Designing a minibinder for a cyanobacterial UDP-N-acetylglucosamine kinase

The target is UDP-N-acetylglucosamine kinase from Cyanophyceae, or possibly one domain of it: MTTIAITGLPGSGKTHLATALSLALQARGDASLLLHTDLLKVTLRQFDLPLTGPTYRGDIAAKLAAVRPYLEAQVAKAQRDRYYLVIEGTLALGFQPASGGSVCLELPAAERQRRIASKPIAARASLATSDLTAYAQLLRQQTPVAALRLDAMQPVAAQVQAILSAIAPA

The starting design is a 67-residue minibinder: SKKKFFFSKKFLKNFEKLFKIIKKYFPKSENEFIFKNQIQQLKDFFAFLFGEESKEEIEKLFKKFFQ

The two are predicted to dock like this:
């Protein structure tokens, strides 16, 4: 069965797309599970649990190393039990599922800036203090060459259909 | 006899904080399918973090907080 890993900059609509895709698969009668990597990140932080070494708050490389074995186990389980697995979030960076593909949401910098400027000041301050620059560099460096790159300006339904078409059997 | 797994008081306090975050992040009233999906993913992650012997205690914990 196909695993779809969805990445992109914070604010690009990854969660919305992943949710819509999972619901579309279920609506056509396909078994599917949705994994938000933000929940893994929040859990690790709340319990201060390093999986492979010291916990580094703000250290993306350590967080990726902590979650990657779990992501691999989830892909293997989905293949064995024959359901679609949709993985989304910043901690799916550089992940190419063994049986599936990756999707990278692209959002023009001007549009990201407009969306950020439209938020309450407290929300903007939180976004401005993230590791966005470091993540953007890693996203450019580690997104698989074969990744399906989608325009996040398009309606989410069009993005879902592009993914469904890309994973359709021949 | 087999090892008995249990969660410390510190763990349970941290779990209660996580539970409140999850309810705000994924309120059941907006989409029950997505909410149930996220609860299952968290159970699977806890089993991964704390080992298979913790599964029974994980089920009790989630049932107590998410029923």
């Amino acid at each position: 069965m196909t695993t779809i890993a969805i990445t992109g900059l914070p604010g690009s609509g990854k969660t919305h797309l992943a949710t819509a895709l999972s619901l579309a698969l279920q609506a056509r009668g396909d078994a599917s599970l949705l994994l938000h990597t933000d929940l893994l990140k929040v859990t690790l932080r709340q319990f201060d649990l390093p999986l492979t070494g010291p916990t580094y708050r703000g250290d993306i490389a350590a967080k990726l190393a902590a979650v990657r074995p779990y992501l691999e186990a989830q892909v293997a389980k989905a293949q064995r039990d024959r359901y679609y697995l949709v993985i989304e979030g910043t901690l799916a960076l550089g992940f190419q599922p063994a049986s599936g593909g990756s999707v990278c949401l692209e959002l023009p910098a001007a549009e990201r800036q407009r969306r950020i400027a439209s938020k309450p000041i407290a929300a903007r301050a939180s976004l401005a203090t993230s590791d966005l620059t470091a993540y953007a560099q890693l996203l450019r460096q580690q997104t698989p060459v074969a990744a399906l790159r989608l325009d996040a300006m398009q309606p989410v339904a069009a993005q879902v259909q592009a993914i469904l078409s890309a994973i359709a059997p021949a | 006899s087999k090892k008995k797994f249990f969660f410390s008081k510190k763990f349970l306090k941290n779990f209660e904080k996580l539970f409140k975050i999850i309810k705000k992040y994924f309120p059941k009233s907006e989409n029950e399918f997505i909410f149930k999906n996220q609860i299952q993913q968290l159970k699977d992650f806890f089993a991964f973090l704390f080992g298979e012997e913790s599964k029974e205690e994980i089920e009790k914990l989630f049932k107590k907080f998410f029923q």

The site centres on a target helix whose L39, L40, V42, T43, L44 and F47 form a largely hydrophobic surface. Nearby lie a strand carrying L33 to H36 and another helix carrying P69 and Y70. The binder's first helix rests along target V42, Q46 and F47, while its second runs past the strand toward Y70.

Every structure and binding effect described here is computed rather than measured. Each candidate is made from the working design, meaning the best so far, and edits always refer to binder residues.

1. What do F33->E and D44->L, both in the second helix, do to binding? They leave predicted binding about unchanged. The glutamate keeps the phenylalanine's contact with target Q26 but loses L23. The leucine lies against target K77, whereas the aspartate only brushed Y70 and Q74. The ring at position 33 seems dispensable, although a loss there could be offset elsewhere. The starting design remains the working design.

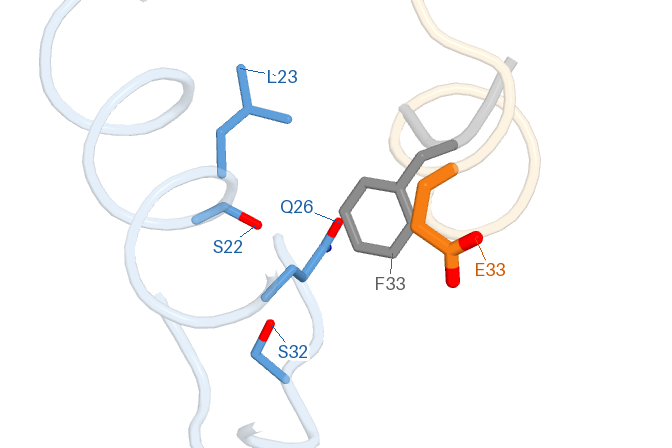
F33->E is shown with the old side chain in gray, the new one in orange, and target S22, L23, Q26 and S32 in blue. Dashes in these pictures mark polar contacts in a single prediction; the text goes by what most predictions agree on, which may be fewer bonds.

2. Where does a candidate with Q38->L and F50->Y land relative to the working design? It is predicted to be on par, and is not kept. Leucine meets target L39 as glutamine did, which suggests that position 38 can do without an amide. Farther along the second helix, tyrosine just grazes target L49, where phenylalanine had no lasting partner.

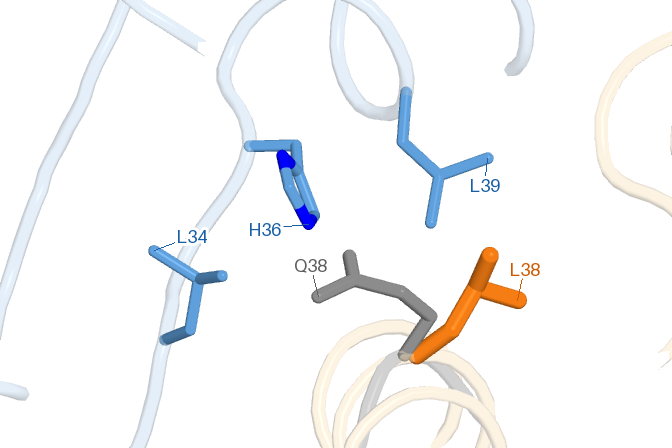
Q38->L is shown with target L34, H36 and L39.

3. Is a candidate with N14->D and L18->I, both in the first helix, predicted to bind more strongly? No, it appears to bind more weakly, and is set aside. The aspartate still hydrogen-bonds to target Q46, and the isoleucine still touches V42, T43, Q46 and F47, so the contacts do not explain the decline. The added negative charge may be unwelcome, or isoleucine's branch near the backbone may suit the helix less well.

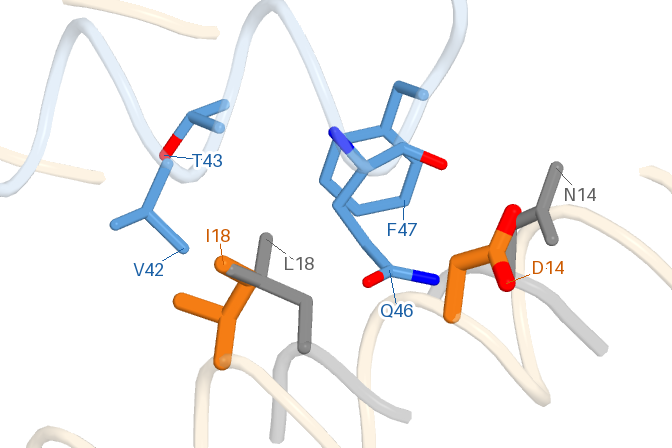
L18->I and N14->D are shown with target V42, T43, Q46 and F47.

4. In the model, do N37->Y and Q38->Y tighten or loosen the complex? They loosen it, and both are dropped. In the second helix, N37 rested against target L33 and L34 and hydrogen-bonded to the L34 backbone, while Q38 touched L39. With the tyrosines, the binder cannot be placed reliably, so their contacts are unknown. Adjacent large rings may crowd the approach to the strand.

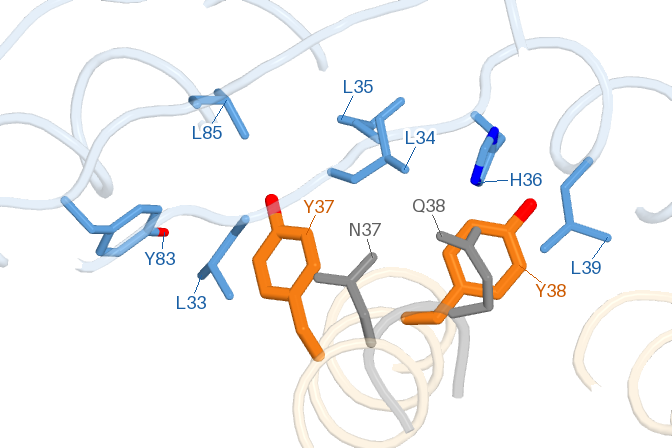
N37->Y and Q38->Y are shown with target L33 to H36, L39, Y83 and L85.

5. Is the pairing of I22->F and Q38->W affinity-enhancing, affinity-reducing or neutral? It is computed to be neutral, so the working design stands. In the first helix, position 22 loses its hold on target L39, while the tryptophan at 38 trades L39 for H36. Binder F45 and F48 pick up target L51 and A73 respectively, perhaps in compensation. Bulk at position 38 can evidently be accommodated.

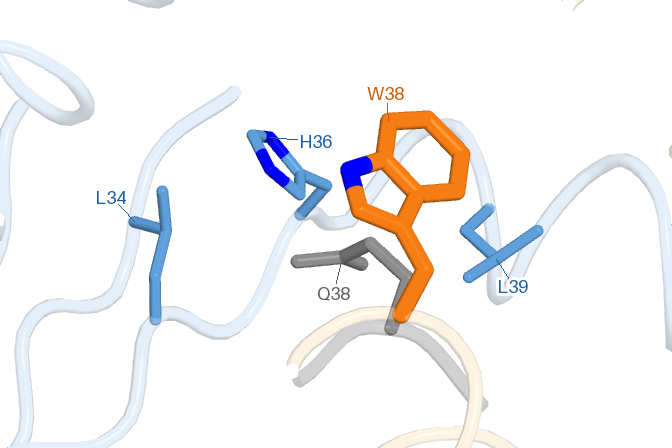
Q38->W is shown with target L34, H36 and L39.

6. What is the predicted effect of L18->M and L49->F on binding? Negative. The methionine in the first helix keeps target V42, T43 and F47 but loses Q46. The phenylalanine in the second reaches target loop residues L49 and L51, where leucine only skimmed T43 and L44. New contacts need not mean a better fit, and flexible methionine may cost more to hold in place. Neither edit is kept.

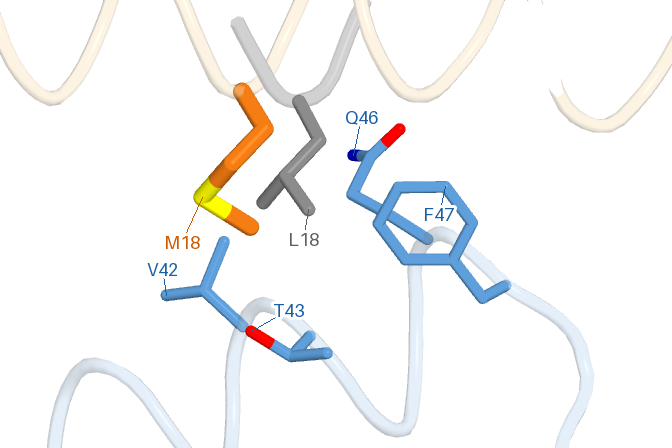
L18->M is shown with target V42, T43, Q46 and F47.

7. What do F45->A and L49->T, in the second helix, do to binding? They are predicted to impair it, and are discarded. The F45 ring nestled among target L40, T43, L44 and Y70, whereas alanine scarcely reaches L40, Y70 and Q74. Position 49 stays marginal, now glancing off target Y70. An underfilled hydrophobic patch is the likely cost, and a new salt bridge from binder D44 to target K77 does not rescue the candidate.

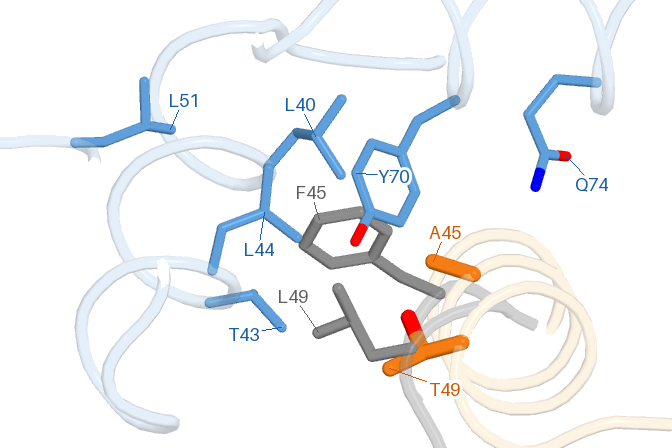
F45->A and L49->T are shown with target L40, T43, L44, L51, Y70 and Q74.

8. Where does a candidate with F33->L and F48->A land against the working design? Its predicted binding falls far below, and it is rejected. These rings sat toward opposite ends of the second helix, F33 against target L23 and Q26, and F48 against P69 and Y70. The new arrangement is too uncertain to read. Since glutamate was tolerated at 33, losing the large side chain at 48 is the likelier cause.

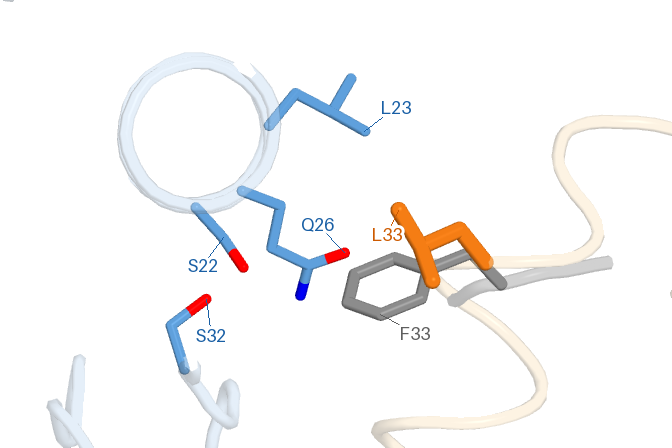
F33->L is shown with target S22, L23, Q26 and S32.

9. Is a candidate with D44->S and F48->Y predicted to bind more strongly? Yes, it appears to, and it becomes the working design. The serine settles against target Y70, which aspartate hardly reached. The tyrosine preserves the ring's contacts with target P69 and Y70 and adds a hydrogen bond to the A66 backbone. Removing a charge beside an aromatic ring and supplying a hydroxyl could both help, and their shares cannot be separated.

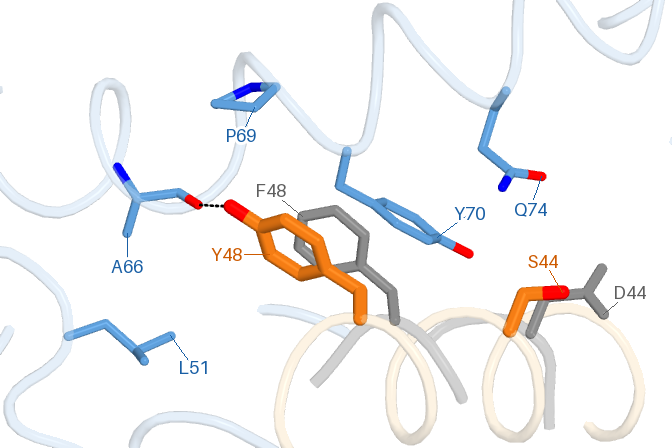
F48->Y and D44->S are shown with target L51, A66, P69, Y70 and Q74.

10. Do Q41->K and F45->Y tighten or loosen the modelled complex? They loosen it greatly, and are not kept. Midway along the second helix, Q41 touched target L35 and hydrogen-bonded to Y70, while F45 filled the patch around L40 and L44. No dependable placement emerges for their replacements. Burying a charge or a hydroxyl without a partner is costly, and either could be responsible.

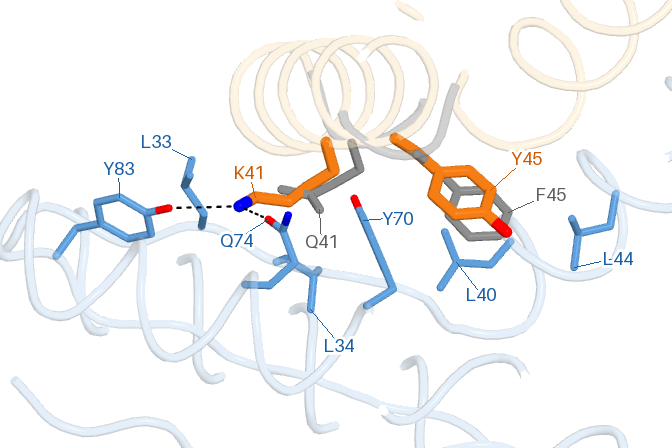
Q41->K and F45->Y are shown with target residues including L33, L34, L40, L44 and Y70.

11. Do Y48->L and L49->I enhance affinity, reduce it or leave it alone? The prediction is neutral, and the working design keeps Y48 and L49. Leucine at 48 gives up target P69 and the A66 hydrogen bond but lies against Y70 and A73. Position 49 shifts from target L44 and L49 to L51. Taken with the alanine candidate, this suggests that covering target Y70 matters more than having a ring at 48, though contacts gained elsewhere may compensate.

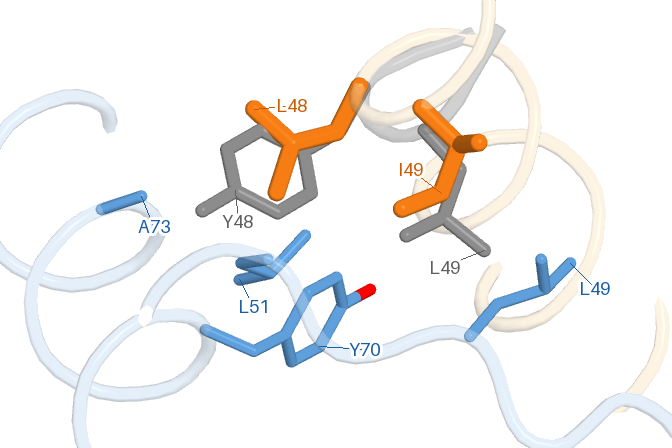
Y48->L and L49->I are shown with target L49, L51, Y70 and A73, with the old binder laid onto the new pose.

12. How do N14->R and Q38->M affect predicted binding? Positively. In the first helix, asparagine hydrogen-bonded to target Q46, whereas the longer arginine bonds to the F47 backbone. Methionine exchanges a hydrogen bond with target H36 for hydrophobic contact with L39. A positive charge near target D48 may be favorable, which would also fit the decline with aspartate at 14, but neither edit is tested alone. Both join the working design.

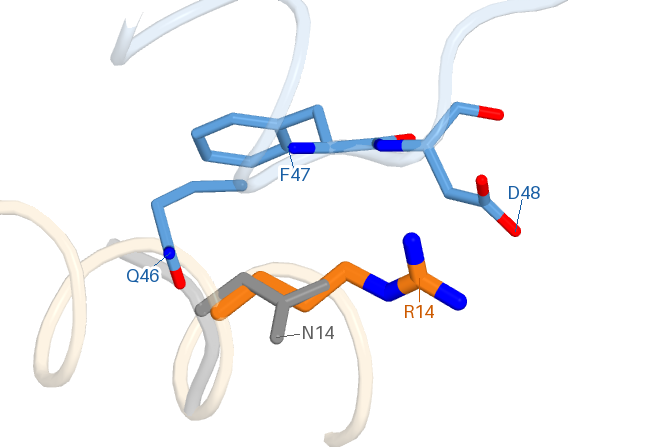
N14->R is shown with target Q46, F47 and D48.

13. What do N37->Q and Q41->N do to binding? They enhance it in the model, and both are carried forward. The longer amide at 37 keeps the hydrogen bond to the target L34 backbone and also reaches that of S32. The shorter amide at 41 stays against target L35 and now bonds to the L34 backbone too. Their lengths seem to match the spacing of the strand's exposed backbone groups better.

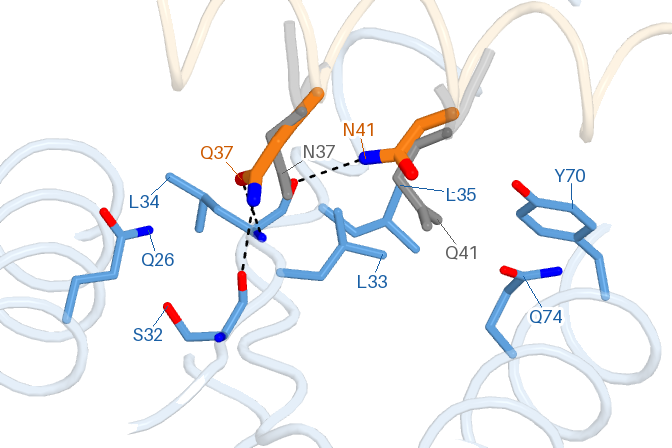
Q41->N and N37->Q are shown with target Q26, S32 to L35, Y70 and Q74.

14. Where does a candidate with F15->H and I39->V land relative to the working design? It lands far below in predicted binding, and is dropped. In the first helix, F15 leaned on target F47, but histidine finds no stable contact, and binder R14 loses its bond to the F47 backbone. Binder position 39 has no persistent target contact before or after. The more polar ring at 15 is the main suspect, although valine could disturb the binder's own fold.

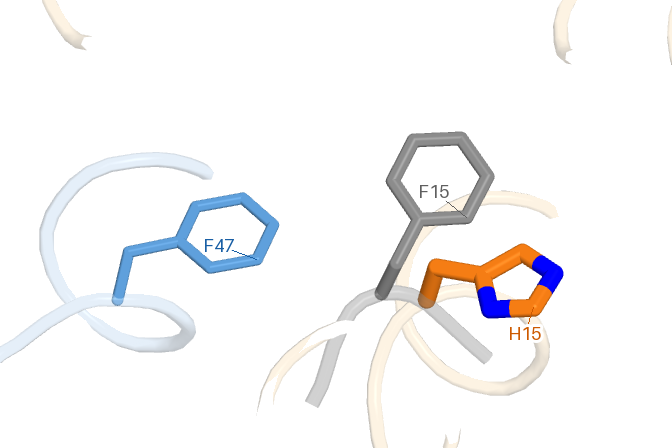
F15->H is shown with target F47.

15. Is a candidate with K3->Y and F15->H predicted to bind more strongly? No, it appears to bind far more weakly, and the working design stands. In a loop near the binder's start, tyrosine reaches target L49, where lysine had no regular partner. Histidine does touch target F47 this time, yet binder R14 loses its bonds to the Q46 and F47 backbone. A large loss recurring with a different companion edit points to F15->H, perhaps because phenylalanine helps seat the neighboring arginine.

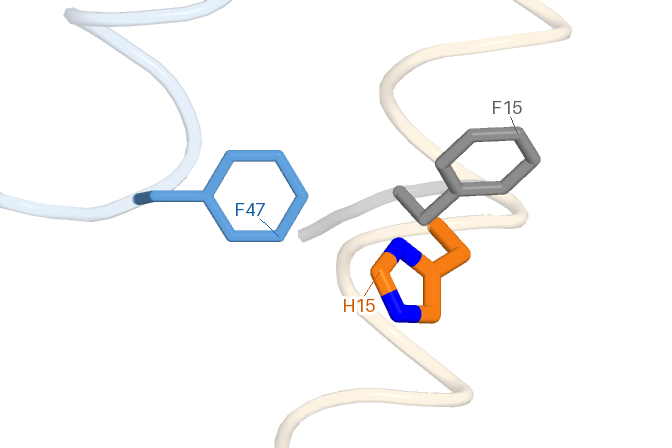
F15->H is shown beside target F47.

16. In the model, do S44->V and F45->Y tighten or loosen the complex? They loosen it greatly, and neither is kept. Valine loses serine's hydrogen bond to target Y70 and meets Q74 and K77 instead. Tyrosine retains all of phenylalanine's neighbors, while binder R14 and Q37 lose their bonds to the backbone of target Q46 and S32 respectively. Both candidates with F45->Y fare much worse, suggesting that a hydroxyl suits this patch poorly, though valine may contribute.

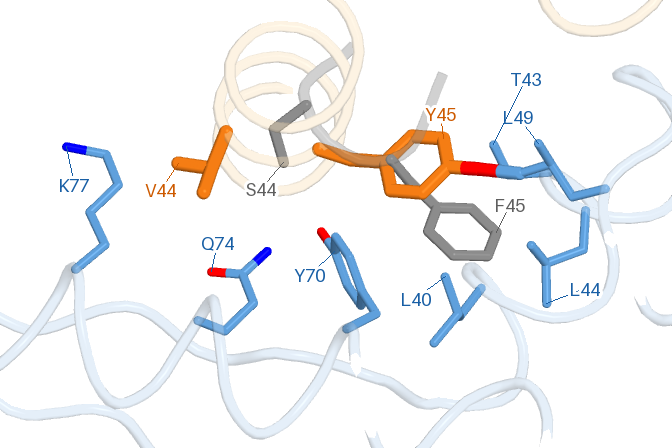
F45->Y and S44->V are shown with target L40, T43, L44, L49, Y70, Q74 and K77.

The best design overall is candidate 13, which is predicted to bind far better than the start. It carries N14->R, N37->Q, Q38->M, Q41->N, D44->S and F48->Y: SKKKFFFSKKFLKRFEKLFKIIKKYFPKSENEFIFKQMIQNLKSFFAYLFGEESKEEIEKLFKKFFQ

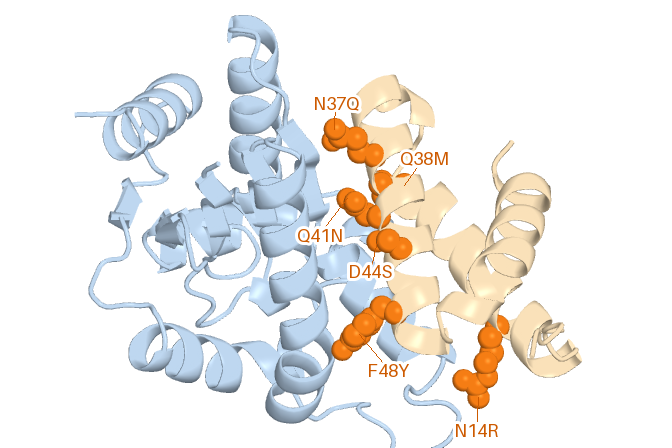
The whole final complex is shown with the target in pale blue, the binder in pale orange, and the side chains that differ from the start as orange spheres.

For this target, the predictions favor a hydrophobic centre bordered by hydrogen bonds to the target's backbone. Because the edits come in pairs, each position's preference is an inference. The centre favors phenylalanine at binder position 45, among target L40, T43, L44 and Y70, and at 15, which joins binder F11, F46 and F50 around target F47. Leucine is the best supported choice at 18. Position 48 appears to need a sizeable side chain over target Y70, with tyrosine also reaching the A66 backbone and leucine doing comparably.

Around that centre, the predictions favor glutamine at 37 and asparagine at 41 along the target strand, and serine at 44 beside target Y70. They also favor arginine at 14, which in the final model bonds to the backbone of target Q46 and F47 and forms a salt bridge with D48. Binder positions 33 and 38 look more forgiving, with methionine at 38 resting on target L39. The predictions disfavor histidine at 15, tyrosine at 45 and alanine at 45 or 48, and give less certain warnings against aspartate at 14, tyrosine at 37 and lysine at 41.